The target was a Clostridiaceae phage tail assembly chaperone protein (E, or 41 or 14).

Target sequence: MARKISVKPVERIELEFADGTKKDILFSAASVATLDEEFDGALKVVSKIQTQPYETGAKIIYAGMKVCDDSITLDEVKALTVEMPFDIIMELIEEFTNNLSKTMNKKDIGAFKKDFIKEILQNMK

Starting antibody Fv, numbered sequentially along each chain: VH: QVQLKQSGAELVRPGASVKLSCKASGYVFIAYQINWLKKRPGQGLEWIARIRPLRMETYYNENFKDKATLTAEKSSSNVYMQLSSLTSEDSAVYFCARDLALDFIPFGYLIDVWGTGTTVTVSS VL: DIVMTQSQKFMSTSGGDRVSITCKTSQNIDEDLAWFQQKPGQSPKLLIYSFDLRYTGVSDRFTGSGSGTEFIFTISYAQSEDLADYFCHQGLQPYATFGAGTKLELK

The two are predicted to dock like this:
Amino acid sequence: MARKISVKPVERIELEFADGTKKDILFSAASVATLDEEFDGALKVVSKIQTQPYETGAKIIYAGMKVCDDSITLDEVKALTVEMPFDIIMELIEEFTNNLSKTMNKKDIGAFKKDFIKEILQNMK
Amino acid sequence: QVQLKQSGAELVRPGASVKLSCKASGYVFIAYQINWLKKRPGQGLEWIARIRPLRMETYYNENFKDKATLTAEKSSSNVYMQLSSLTSEDSAVYFCARDLALDFIPFGYLIDVWGTGTTVTVSS
Amino acid sequence: DIVMTQSQKFMSTSGGDRVSITCKTSQNIDEDLAWFQQKPGQSPKLLIYSFDLRYTGVSDRFTGSGSGTEFIFTISYAQSEDLADYFCHQGLQPYATFGAGTKLELK
């Protein structure tokens, strides 16, 4: 007897730039896997938001765009983010972090919280 | 340097309203929450409310929801708290303070930087 | 709400002694406890976070410890510049809560 699980797809985010360029973003388990595989991990990337907010934003946006376009590179995304208002970059980071939190259990959240606080406070000069 | 500069002391009459300001500098203003706290002499700190300027989301302590109103101005990196219907119980030092919350996890938050404080005196 | 209780409202020092301040919590807050110092007319300053980690630049005379729902803040060699109010803080959702504070005074 097969076990049935209902799957609701994650919504795409479409960015439209002034020159008419359109890029799709999907913040899913695949975007988390991209951060885990290509960087030091999704949680480590997010932990640097205060000390490296622009770099953190570029990596997160890249991970979401790569789900929709496997040919995109980090350098291409960095170039796109130069054109973006920073409050839009932060809204996209919030969308990613909201989806990430749904995959974390309480133990993982607690461990991340301690490491995140330590990293931020010890890196403030 | 991360700084929160608060407006100067207020001497106000019972029944009036006052609007306190908190100017943030040295960090990405819309990325973090600002809290407001009340300190009366001989009493502990009371948490009033917080605001996240990114989307102007506010959260209020139930005891203060009819007393305080938070707003923010992204362009100037200012947070405001209006206190209404002032009584002698509202005489206190009010602090704004940043917490280190991430957008996605309710860290339940570590306050790291405090404003300079604004003394409000409600006189007859 | 998580209640933070500092049963000692005042502590006295004659200088050079060890001072310990206790904070009890109404429920388990894991390791999410901070200690602040506030001198008259000044903003609070963070000393200890995550119950036992010192903030950057804080003297190693200040330590935090604890287990369960009881946390202890210790000044190993009290000095005149340490005369201040000390309070504990937790920031679990939905509200931050604070101890009422312990004032360290000259004996």

All structures and binding changes described here were computed, not measured.

Following heavy F104L+L110F, the antibody was predicted to bind about as tightly as the starting design, which remained the template. In CDR-H3, leucine 104 kept the phenylalanine's contacts with target T97 and F112 and exchanged S101 for L100 and F116. Either side chain at heavy 110 lay against target I117, so both sites seemed to tolerate a hydrophobic exchange.

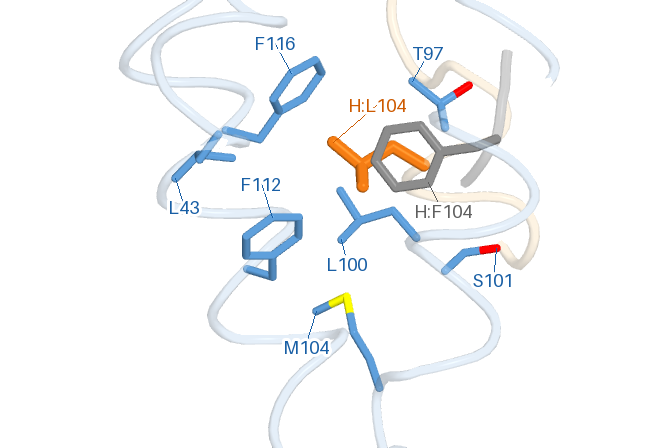
Heavy F104L near target T97, L100, F112 and F116, with the old side chain gray, the new one orange and target residues blue. Here and below, any dashes link polar atoms that lie close in one sampled model; a bond that most other predictions lack is treated as absent in the text.

With heavy Y32F+D112Y, the modelled binder held the target about as firmly, and the template stood. Phenylalanine 32 in CDR-H1 met target I49 as well as Q50, while tyrosine 112 in CDR-H3 reached target I120, L121 and M124. This extra packing brought no evident benefit.

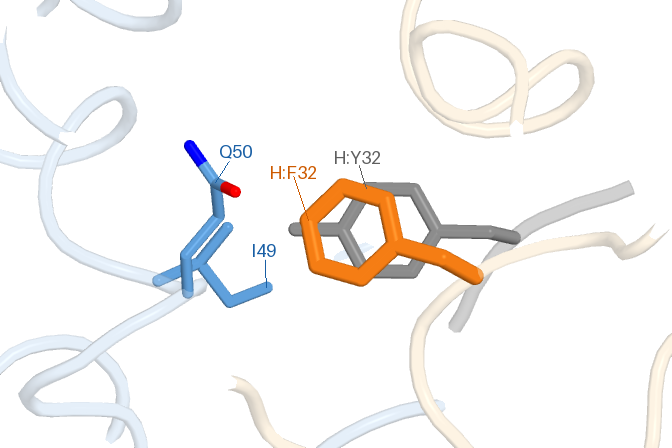
Heavy Y32F beside target I49 and Q50.

Heavy F107Y + light D32K probably made a far worse binder. Heavy F107 had rested on target F112, K113 and F116, and light D32 in CDR-L1 had formed a salt bridge with target K113. The variant could not be placed reliably, so repulsion between the lysines was only a plausible explanation.

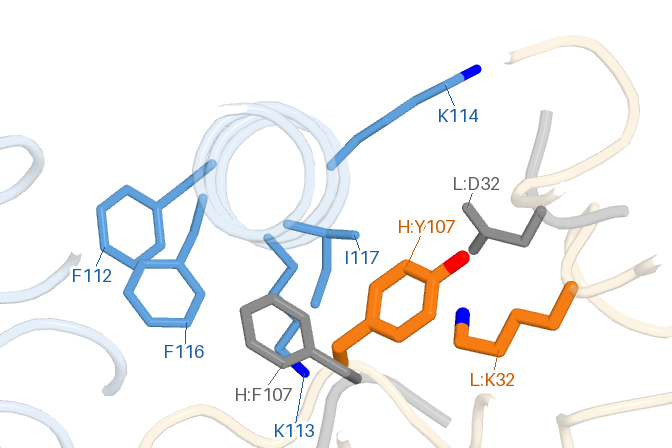
Heavy F107Y + light D32K, with target F112, K113 and F116.

In the screen, heavy F107E + light S50N was predicted to leave binding essentially unchanged. Glutamate gave up the ring's packing, and asparagine in CDR-L2 only grazed target K114, against which serine had lain. Neither mutation was kept, but heavy F107 appeared dispensable in this template, casting suspicion on light D32K in the preceding step.

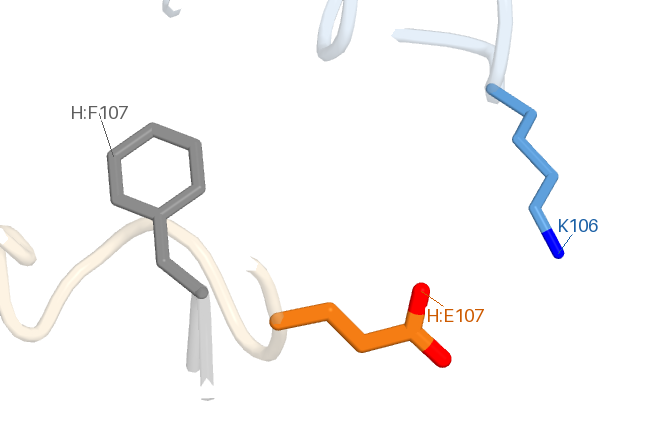
Heavy F107E near target K106, with the old binder laid onto the new pose.

The heavy I30K+A101G variant's predicted affinity increased, and it became the template. In CDR-H1, isoleucine 30 had touched target D87 and M90. Lysine instead paired with the charge of target D87 and lay along F86, a sensible match for an acid beside an aromatic ring. Heavy 101 made no lasting contact as either residue, although glycine may have let CDR-H3 adjust; the two contributions were not separated.

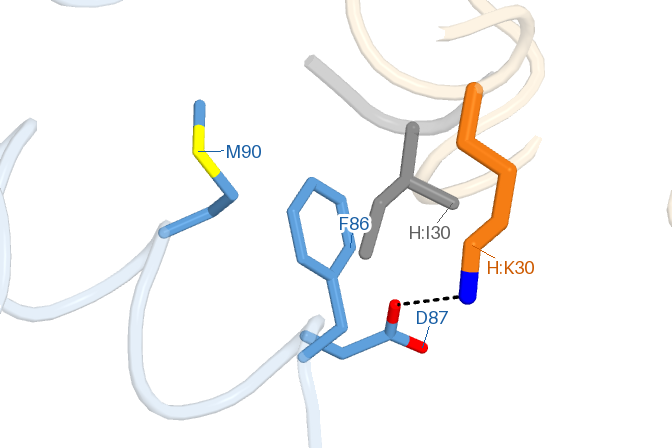
Heavy I30K with target F86, D87 and M90.

The heavy L54V+L102T variant was a weaker predicted binder than the template. The shorter valine in CDR-H2 retained target M90 but lost F86 and D87, while threonine in CDR-H3 retained target F116 but lost Q50. Leucine's reach apparently mattered at one or both sites.

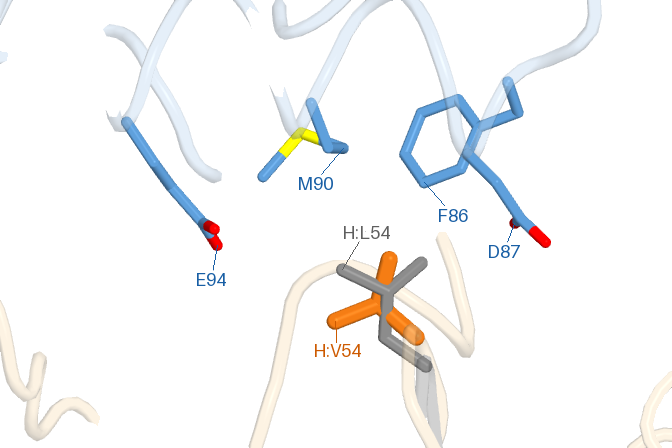
Heavy L54V with target F86, D87, M90 and E94.

Following heavy D112S + light Y49H, the antibody was expected to bind far less tightly. Serine lost the aspartate's contact with target L121, whereas histidine, in the light framework, still met target I117 and L121. A salt bridge from heavy K74 to target D87 also disappeared. A smaller, more polar ring may have suited the hydrophobic patch poorly, though the contacts did not fully explain so large a drop.

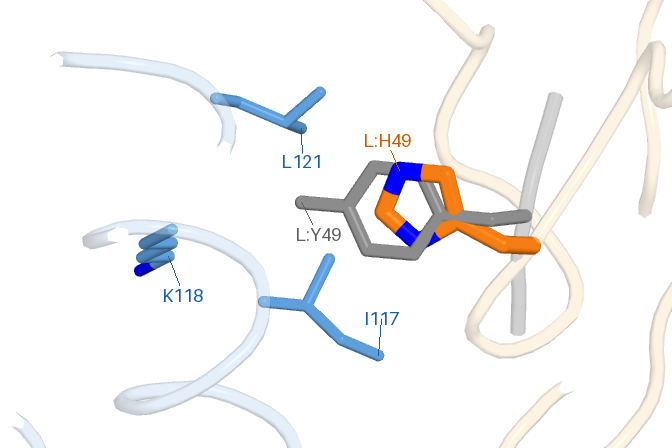
Light Y49H beside target I117, K118 and L121.

With heavy F104W + light D32K, the binder held the target far less firmly in the prediction, and no reliable pose emerged. Tryptophan may have crowded the site of heavy F104 among target I49, E94, T97 and N98, but the charge reversal opposite target K113 could also have accounted for the loss.

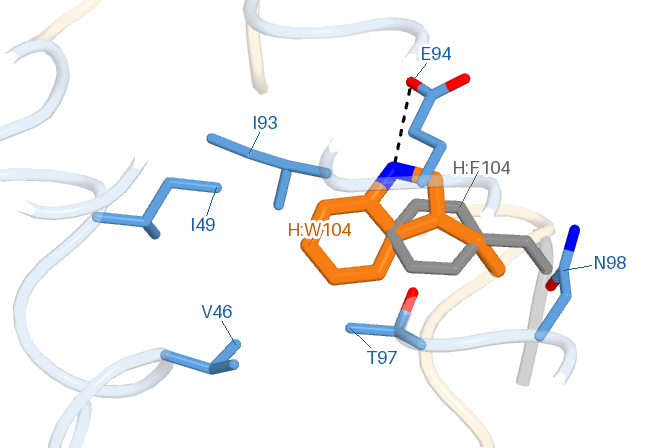
Heavy F104W with target I49, E94, T97 and N98.

Heavy F104G+D112L was probably a change for the worse. Glycine removed the ring that had spanned target I49, E94, T97 and N98, while leucine 112 merely preserved contact with target L121. Lost packing was a likely cause, along with loss of the salt bridge between heavy K30 and target D87.

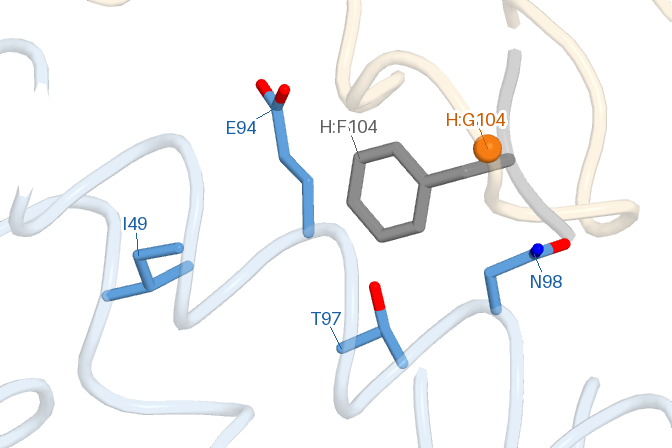
Heavy F104G with target I49, E94, T97 and N98.

In the screen, heavy R55Y+F104A was predicted to weaken binding. Tyrosine in CDR-H2 replaced arginine's salt bridge to target E94 with a hydrogen bond and packing, and alanine 104 reached only that same glutamate. Either the missing charge or the shortened side chain could have been responsible.

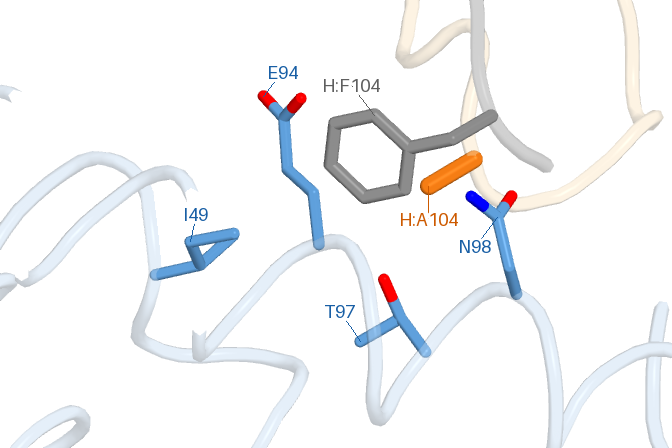
Heavy F104A with target I49, E94, T97 and N98.

For heavy D99L + light L53D, computed affinity rose, and the variant became the template. In CDR-L2, leucine 53 had scarcely reached target K114, whereas aspartate formed a salt bridge with it. Heavy L99 only brushed target Q50, but nearby heavy G101 gained a backbone hydrogen bond to that glutamine. These gains apparently outweighed the loss of salt bridges from heavy K30 and R52 to target D87 and E94.

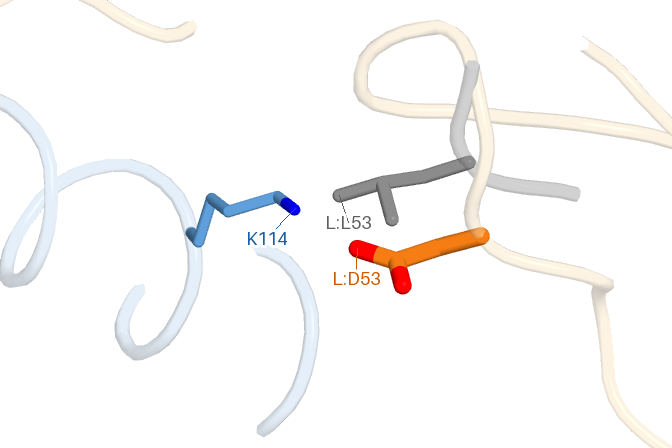
Light L53D beside target K114.

The heavy V28I+F104L variant was modelled as a stronger binder than the template and replaced it. Isoleucine 28 in CDR-H1 extended valine's packing on target P53 to F86, while leucine 104 kept target T97 and traded E94 for S101. The pose shifted, heavy K30 and R55 regained salt bridges to target D87 and E94, and heavy L99 gained a backbone hydrogen bond to target Q50. Heavy F104L had earlier belonged to a neutral pair, so the benefit may have depended on its partner or the changed template.

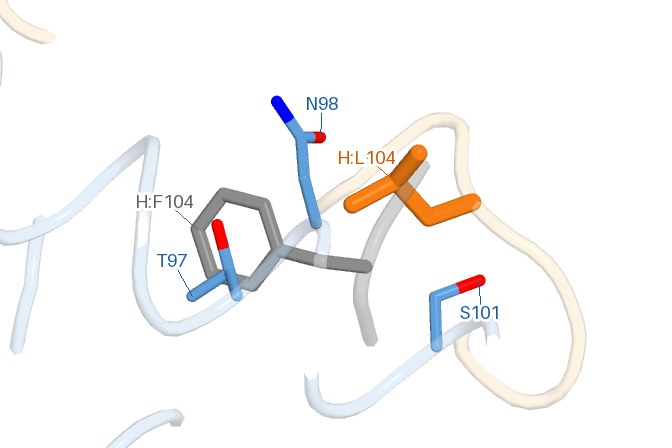
Heavy F104L near target T97, N98 and S101, with the old binder laid onto the new pose.

Following heavy R55K+I105S, the antibody was predicted to bind less tightly. Lysine kept the positive charge but not arginine's salt bridge to target E94 or its packing on E91. Serine in CDR-H3 lost isoleucine's contacts with target K106 and I109 and the backbone hydrogen bond to S101. Side-chain reach may have mattered at both positions.

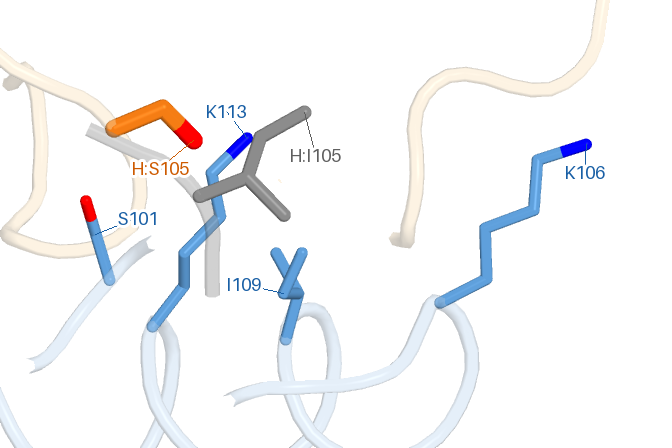
Heavy I105S with target S101, K106, I109 and K113.

With heavy Y32N + light F51A, the modelled grip on the target was far weaker. Asparagine hydrogen-bonded to target Q50 where tyrosine had packed against it, and the backbone bonds from heavy L99 and G101 to that glutamine vanished. Light F51 had only skimmed target K114 and alanine made no stable contact, so any cost there may have come through the shape of CDR-L2.

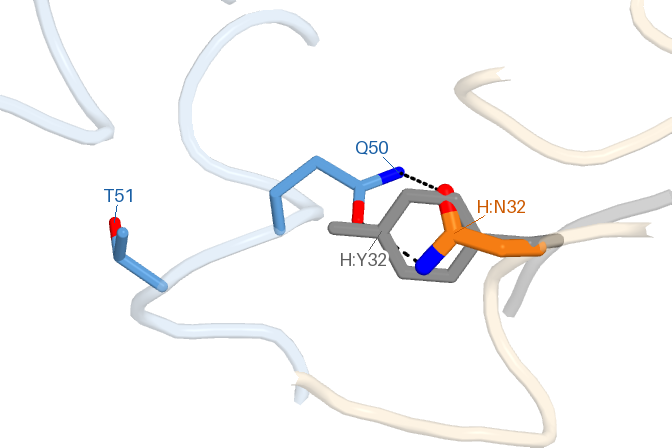
Heavy Y32N beside target Q50 and T51.

Heavy F107K + light D32K probably gave a much poorer binder. In this template, heavy F107 nestled among target V46, L100, M104, F112 and F116, a nonpolar site where lysine found no lasting contact. Light K32 hydrogen-bonded to the backbone of target K113 but forfeited the salt bridge. Both mutations plausibly contributed.

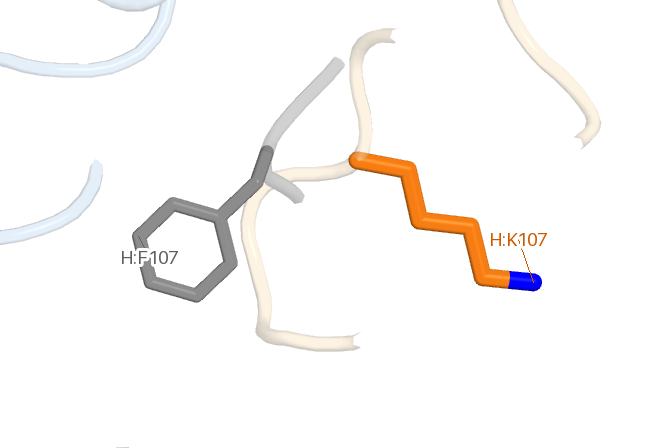
Heavy F107K, with the old binder laid onto the new pose and no target residue close enough to draw.

In the screen, heavy Y32N + light D53S was predicted to reduce binding. Asparagine again bonded to target Q50 while the backbone bonds from heavy L99 and G101 were lost, suggesting that the aromatic ring helped organize this site. Serine also gave up the salt bridges from light D53 to target K114 and K118.

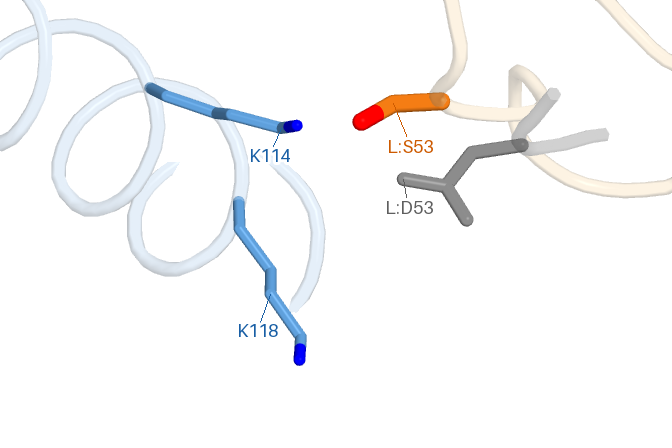
Light D53S beside target K114 and K118.

The heavy I105L+P106A variant's predicted affinity fell sharply. Leucine moved to target T97, abandoning isoleucine's contacts with S101, K106 and I109, and alanine lost proline's packing on target M104 and F112. The branched isoleucine and rigid proline may together have held the tip of CDR-H3 in a complementary shape.

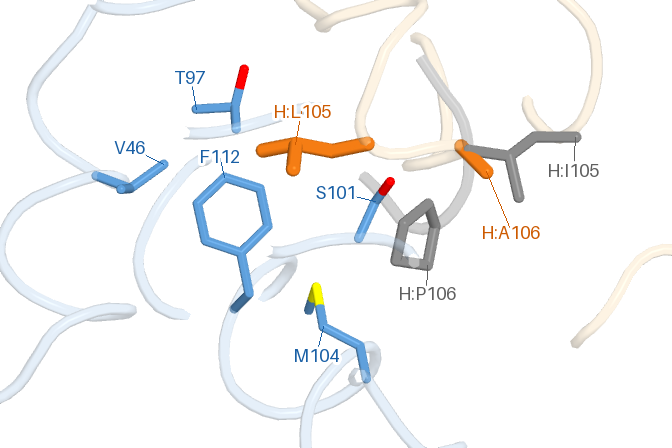
Heavy I105L+P106A near target T97, S101, M104 and F112, with the old binder laid onto the new pose.

The best design carried heavy V28I+I30K+D99L+A101G+F104L and light L53D. It was predicted to bind far better than the starting antibody, with a confidently modelled interface.

Its sequence was: VH: QVQLKQSGAELVRPGASVKLSCKASGYIFKAYQINWLKKRPGQGLEWIARIRPLRMETYYNENFKDKATLTAEKSSSNVYMQLSSLTSEDSAVYFCARLLGLDLIPFGYLIDVWGTGTTVTVSS VL: DIVMTQSQKFMSTSGGDRVSITCKTSQNIDEDLAWFQQKPGQSPKLLIYSFDDRYTGVSDRFTGSGSGTEFIFTISYAQSEDLADYFCHQGLQPYATFGAGTKLELK

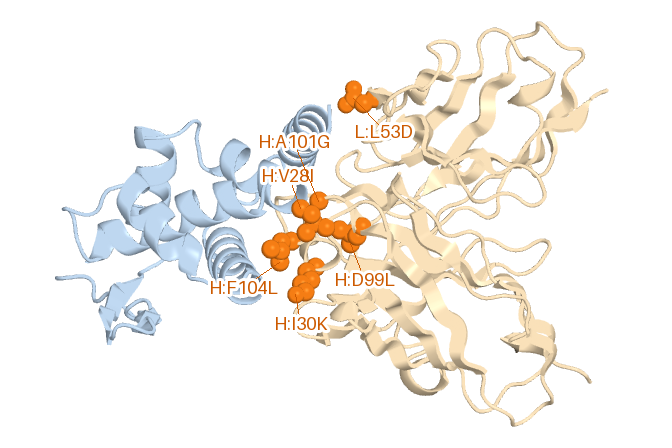
The whole final complex, with the target pale blue, the binder pale orange and side chains that differ from the start as orange spheres.

Overall, the predictions favored a hydrophobic CDR-H3 flanked by complementary charges, although paired mutations left individual contributions uncertain. Heavy L102, L104, I105, P106 and F107 covered the target surface around T97, M104, I109, F112 and F116, while heavy L110 and light Y49 covered target I117 and L121. Heavy I28 supplied nonpolar contact with target P53 and F86, and an aromatic residue at heavy 32 accompanied the backbone hydrogen bonds to target Q50. Target D87 and E94 were best matched by basic heavy K30 and R55, and target K113, K114 and K118 by acidic light D32 and D53. The predictions disfavored variants with lysine at light 32, asparagine at heavy 32, histidine at light 49, shortened side chains at heavy 54 and 102, glycine or alanine at heavy 104, or replacements for heavy R55, I105 and P106.